Side-chain replacements in a nanobody designed against YhbY

The target was the ribosome assembly RNA-binding protein YhbY from Gammaproteobacteria.

Target sequence: MSLQARERRNLRRVGHHLDPVVTIGDGGVSDGVIAETNRALKDHELIKVRLPAVEREDRRALADALCAACRAELVQSIGRIVLIYRAAAEPDPNKSNVLRHQLAR

Starting nanobody, numbered sequentially rather than by an antibody scheme: QVQLQESGGGLVQPGGSLRLSCAASGSTSSILFVGWYRQVPGKERELVATINNNGNAYFADSARGRFTISRGNAKNTVYLQMNNLKPEDTAVYYCWSLSNLGGLRSTWGQGTQVTVSS

Predicted starting complex, target first:
Amino acid sequence: MSLQARERRNLRRVGHHLDPVVTIGDGGVSDGVIAETNRALKDHELIKVRLPAVEREDRRALADALCAACRAELVQSIGRIVLIYRAAAEPDPNKSNVLRHQLAR
Amino acid sequence: QVQLQESGGGLVQPGGSLRLSCAASGSTSSILFVGWYRQVPGKERELVATINNNGNAYFADSARGRFTISRGNAKNTVYLQMNNLKPEDTAVYYCWSLSNLGGLRSTWGQGTQVTVSS
């Protein structure tokens, strides 16, 4: 699973105005967080996740763990926010942040 | 506080296998999950595998299907079994744990070198 540079740049542009919809709390990458993230990815394909206030290297480790668990691509990391992507097999044009961005253009 | 000690690294031929061990000591009941990461000089550390307290395991794409992760009977040791090793698996492998000790705390081990040489 790999995104090309152009695809990443487009996803970063699409994701710029998104608010986080998942938060990793003091339980880390728990089964509950994974389930919530999978549901959000299925619905929206591109989402922001808020990480806990830990050191940068640890935030990266948490993001990588979440992406591996959800089979998602890490698109961008800024501070405590990561933008992650997983294409849905049948994206819903009413819910997908990628499809909604294309239509609203 | 938690301390981690890796072992099991070494030199192996392509197609071979190694088992890495990560022994945790200290406040081990506070550990939320354990992960294996690796680093090639000049690059950022990257995830290989994690295992949580329920025994659920997760893998990076590069490891999926070739590596397994498990806990020992005492649950203070985590093993990374690496099969069908390739030259691109050459790296320093680090054990990492995340604990809740009145707040999230993390610990990295010292690293163990794995070299896959043709």

All structures and binding effects described here were computed, and experiments would be needed to confirm them.

The first candidate carried L104Y in the binder's CDR3, where the leucine lay against target D26, P52 and V54. The predicted effect was strongly negative. The complex could not be modelled reliably, so no contacts were available to explain the result. The starting design remained the template, the best design so far and the basis for each comparison.

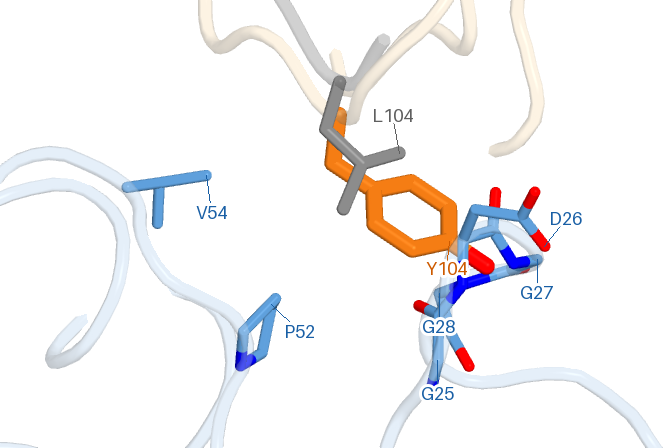
L104Y overlaid on the earlier pose near target D26, P52 and V54, with the old side chain in gray, the new one in orange and target residues in blue. The close-ups each come from a single predicted structure, whose polar contacts are dashed; the description keeps to bonds found in a majority of the models.

L104W replaced the same leucine, beside the same target loop residues, and had a negative predicted effect. The tryptophan kept the leucine's partners and also reached target G25. Added contact therefore brought no benefit, perhaps because a rigid aromatic ring fitted awkwardly against these loops.

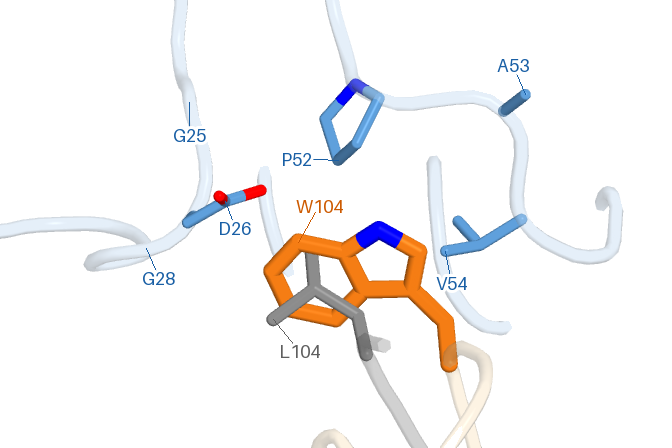
L104W with target G25, D26, P52 and V54.

In CDR1, F33D replaced a phenylalanine that contacted target V29 and L62. The predicted effect was strongly positive, and this candidate became the template. The aspartate stayed against V29 and hydrogen-bonded to its backbone. Binder N52 gained a bond to that backbone too, binder N54 moved its bond from the side chain of target D31 to the backbone, and binder W96 lost contact with target D58. A polar residue probably suited the exposed loop backbone better than a hydrophobic one.

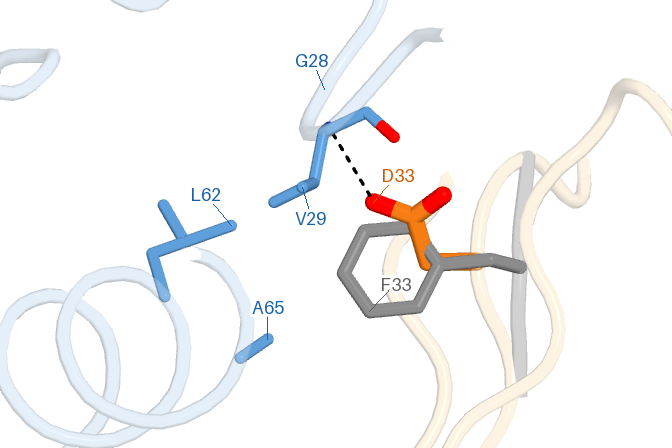
F33D with target G28, V29, L62 and A65.

Y58R changed a CDR2 tyrosine that rested on target I34, A68 and A69, all in helices. Its predicted effect was strongly negative. The arginine formed a salt bridge with target D31 but kept only A69 of the former partners, and binder D33, N52 and N54 lost their bonds to the target backbone. The charge pair apparently could not substitute for a ring covering this nonpolar patch.

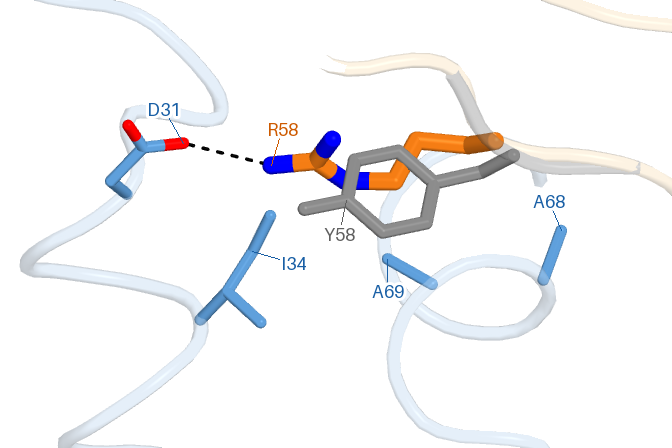
Y58R with target D31, I34, A68 and A69.

The CDR3 replacement N100R removed an asparagine that hydrogen-bonded to the backbone of target D26. The predicted effect was neutral, and the template was kept. Arginine preserved the bond and also leaned against D26, suggesting that either side chain could serve here.

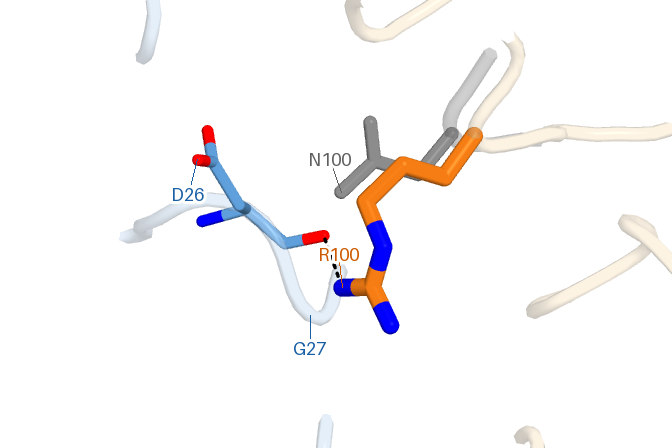
N100R with target D26 and G27.

N52R altered the CDR2 asparagine that bonded to both the backbone of target V29 and the side chain of target D31. Here the predicted effect was negative. Arginine bonded to the target backbone at G27 and V29 but gave up D31, while binder D33 and N54 lost their backbone bonds. The longer side chain may have fitted less well in this closely spaced polar cluster.

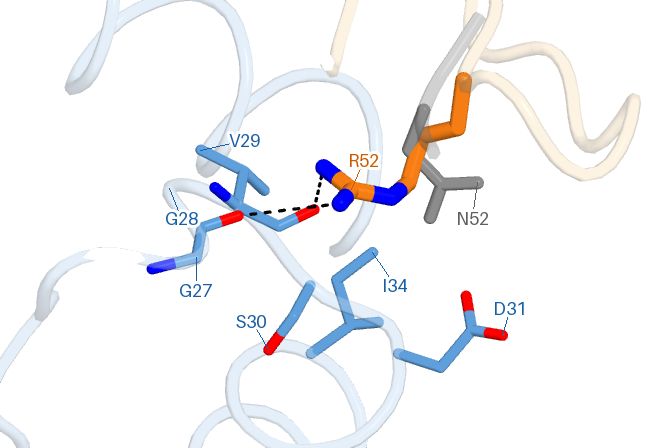
N52R with target G27, V29 and D31.

L101W replaced a CDR3 leucine that had no persistent contact with the target. It was neutral in predicted effect and was not retained. The tryptophan found no lasting partner either, consistent with a position outside the interface.

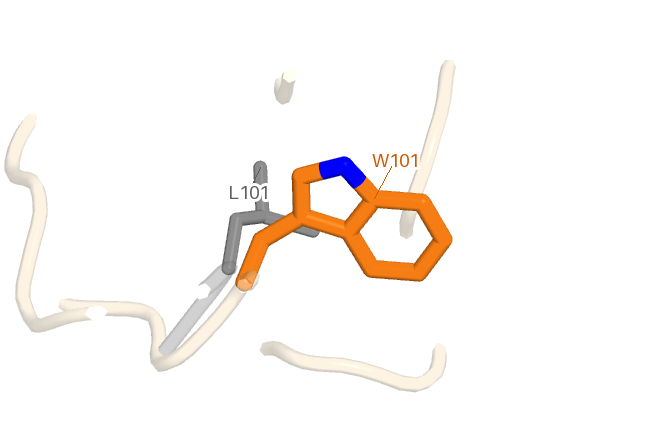
L101W, with no target residue near enough to be drawn.

L104K put a lysine in place of the CDR3 leucine, which in this template touched target D26 and P52. The predicted effect was again neutral, leaving the template unchanged. Lysine made no sustained contact, while binder R105 gained a salt bridge with target D26 and binder N100 lost its bond to that residue. The leucine's contacts thus seemed dispensable, although the new salt bridge may have compensated for them.

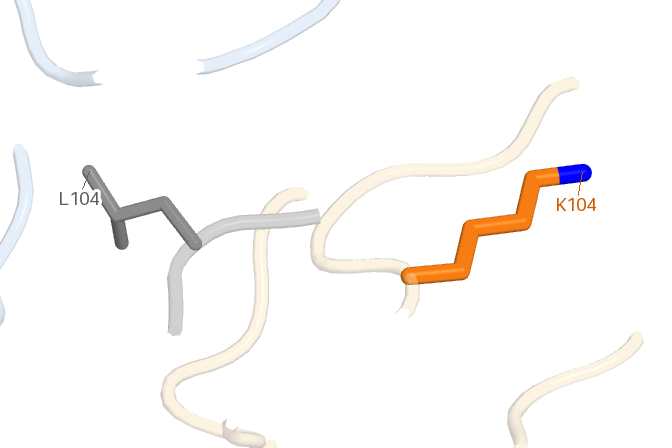
L104K, with the old binder overlaid on the new pose and no target residue close enough to show.

D33I exchanged the CDR1 aspartate, which bonded to the backbone of target V29, for isoleucine. A strongly negative effect was predicted. The isoleucine only grazed V29, and binder N52 and N54 lost their backbone bonds. Together with the original phenylalanine, this result suggested that hydrophobic side chains were poorly suited to position 33, possibly because they covered backbone groups without offering a hydrogen-bond partner.

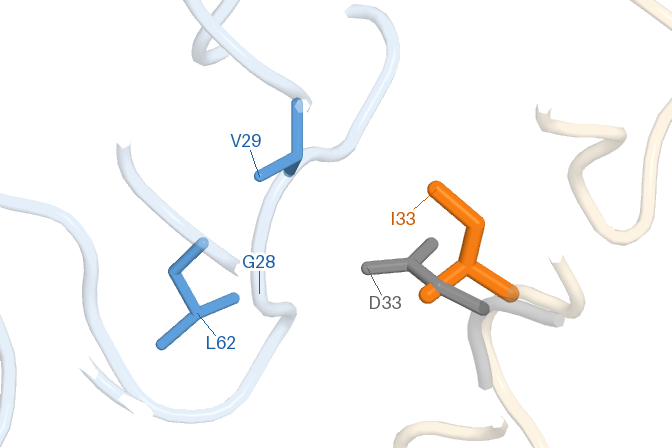
D33I with target G28, V29 and L62.

At the neighbouring CDR1 position, L32N replaced a leucine lying against target G27. The predicted effect was strongly negative. Asparagine bonded to the backbone of target D26, but the G27 contact disappeared, as did the backbone bonds made by binder N52, N54 and N100. Glycine allows a close approach to the main chain, and the leucine may have used that surface to seat the target loop against the binder.

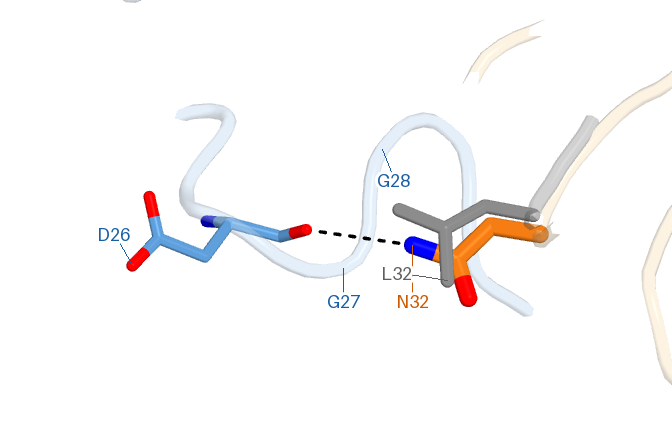
L32N with target D26, G27 and G28.

N56D converted a CDR2 asparagine, hydrogen-bonded to target D31, into aspartate. This candidate also had a strongly negative predicted effect. The bond gave way to two negative charges in close proximity, and binder D33, N52 and N54 lost their backbone bonds. Because the two side chains are nearly the same shape, repulsion and the missing hydrogen-bond donor were the likely causes.

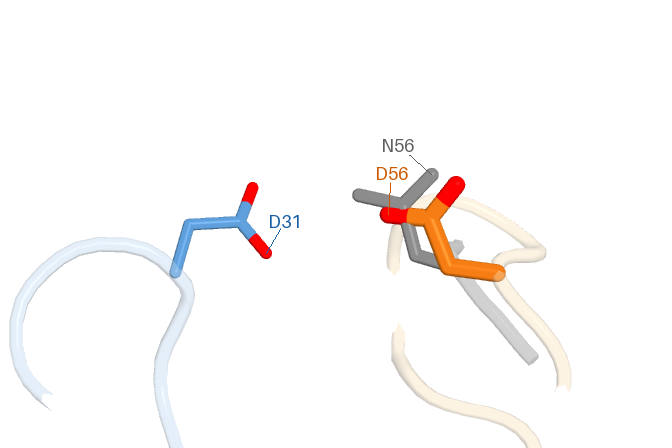
N56D with target D31.

F59W enlarged a CDR2 phenylalanine that made only marginal contact with target A68. The predicted effect was neutral, and phenylalanine was kept. Tryptophan likewise just brushed A68, so the larger ring appeared to add little to the interface.

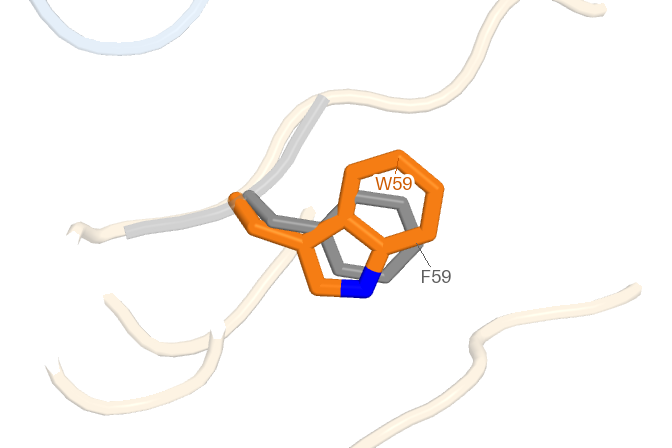
F59W, with no target residue near enough to be drawn.

L104Q returned to the CDR3 leucine beside target D26 and P52. With a neutral predicted effect, it was not carried forward. Glutamine maintained both contacts and added a hydrogen bond to the backbone of target G25. Position 104 therefore appeared to accept leucine or a flexible polar side chain, but neither of the aromatic residues tried.

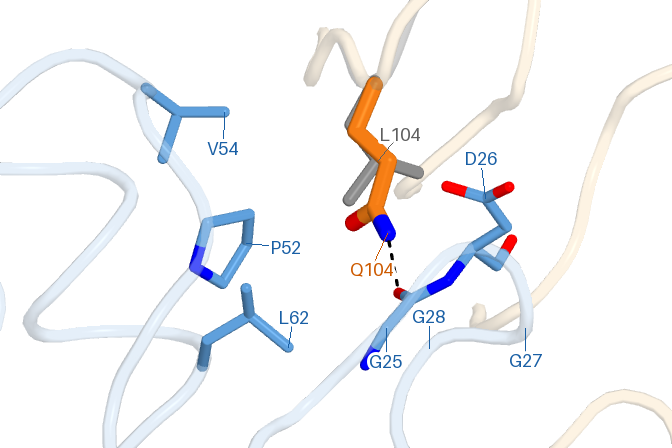
L104Q with target G25, D26 and P52.

N56R placed arginine at the CDR2 position where asparagine bonded to target D31. The effect was predicted to be negative. Arginine did form a salt bridge with D31, and no other contact changes explained the decline. Since both charged replacements fared worse than asparagine, a short neutral amide may have offered the best geometry at the lowest cost in lost hydration.

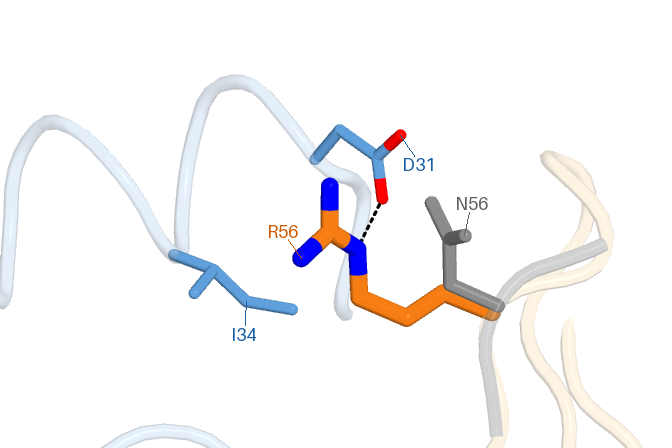
N56R with target D31 and I34.

In CDR3, L98W replaced a leucine whose only partner was target L62. The predicted effect was positive, and the candidate, now F33D/L98W, became the template. Tryptophan retained L62 and extended to target G28, P52 and V54, although binder N100 lost its bond to target D26. The broad indole ring probably filled a largely nonpolar space between the helix and the loops that leucine could not span.

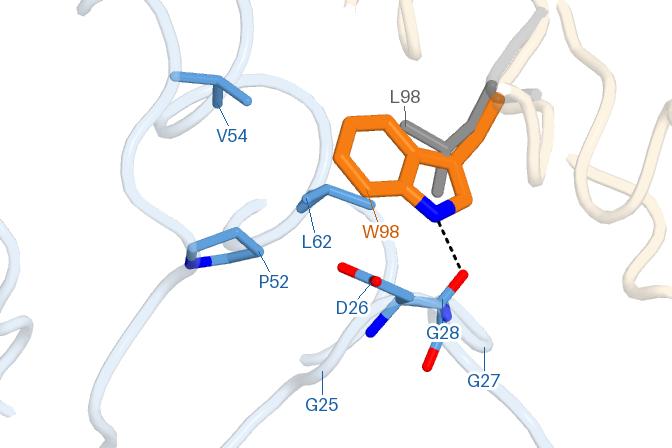
L98W with target G28, P52, V54 and L62.

Y58F removed the hydroxyl from the CDR2 tyrosine covering target I34, A68 and A69. Its predicted effect was neutral, so the template kept tyrosine. Phenylalanine made the same contacts, which, alongside the arginine result, implied that the ring mattered and the hydroxyl contributed little.

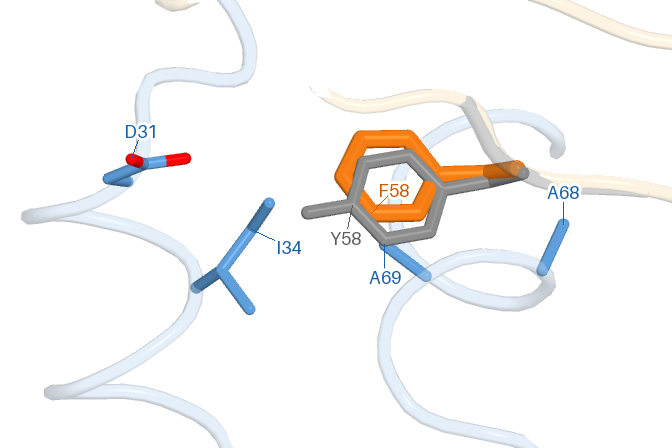
Y58F with target D31, I34, A68 and A69.

D33Q substituted glutamine for the CDR1 aspartate bonded to the backbone of target V29. The predicted effect was neutral, and aspartate stayed. Glutamine only lightly touched target V29 and A65. Binder N52 and N54 lost their backbone bonds, while N54 regained its bond to the side chain of target D31 and binder W96 its bond to target D58. Neither the negative charge nor those backbone bonds therefore seemed essential, and polarity best accounted for all the residues tried at position 33.

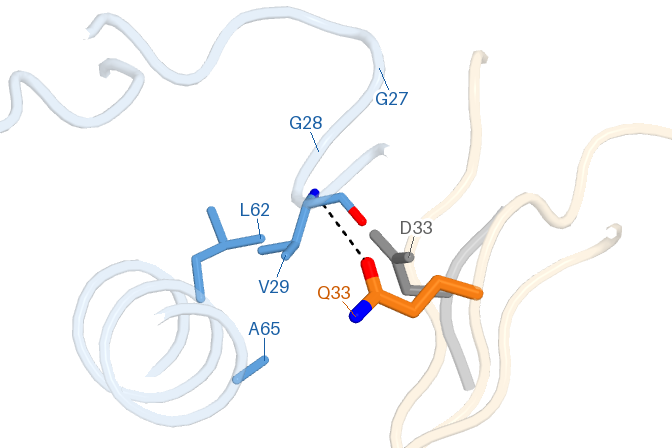
D33Q with target G28, V29, L62 and A65.

T50I replaced a CDR2 threonine that scarcely reached target A65. A positive effect was predicted, and the replacement was added to the template. Isoleucine sat against A65, and binder W96 recovered its hydrogen bond to target D58. The slightly larger, nonpolar side chain probably closed a gap over the alanine's methyl group.

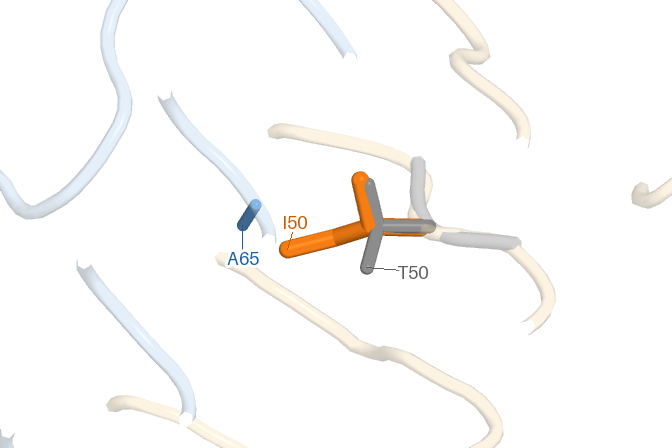
T50I with target A65.

The best design overall was F33D/T50I/L98W. Relative to the starting nanobody, the combined predicted effect was strongly positive, and the interface was modelled with confidence.

Final sequence: QVQLQESGGGLVQPGGSLRLSCAASGSTSSILDVGWYRQVPGKERELVAIINNNGNAYFADSARGRFTISRGNAKNTVYLQMNNLKPEDTAVYYCWSWSNLGGLRSTWGQGTQVTVSS

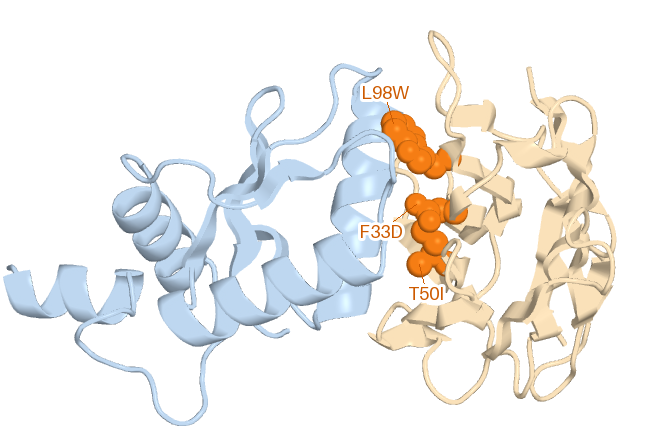
The final complex, with the target in pale blue, the binder in pale orange and the side chains changed by F33D/T50I/L98W as orange spheres.

Taken together, the predictions favored a binder that met the target's V29 to D31 segment with polar side chains and the surrounding nonpolar surfaces with well-fitted hydrophobic ones. The polar group comprised aspartate or glutamine at binder position 33 and asparagines at 52 and 56, accompanied by the untested N54. The preferred hydrophobic residues were leucine at 32 against target G27, isoleucine at 50 against A65, an aromatic ring at 58 over I34, A68 and A69, and tryptophan at 98 across G28, P52, V54 and L62. In the final model, that tryptophan also bonded to the backbone of target D26.

The rest of the modelled interface was never varied, so its preferences remained unknown. Binder Y37, L47, W96, S106 and W108 lined the target helix from E57 to D64, with W96, S106 and W108 hydrogen-bonding to D58. Salt bridges joined binder E44 to target R56 and R60, binder R45 to target E57, and binder R105 to target D26.

The predictions disfavored hydrophobic residues at binder position 33, asparagine at 32, aromatic rings at 104 and an acid at 56 facing target D31. They also disfavored arginine at 52, 56 or 58, even where it formed a salt bridge, and were indifferent to the larger residues tried at 59, 100 and 101. Added bulk was favored only at 50 and 98, where it improved contact with mostly nonpolar target surface.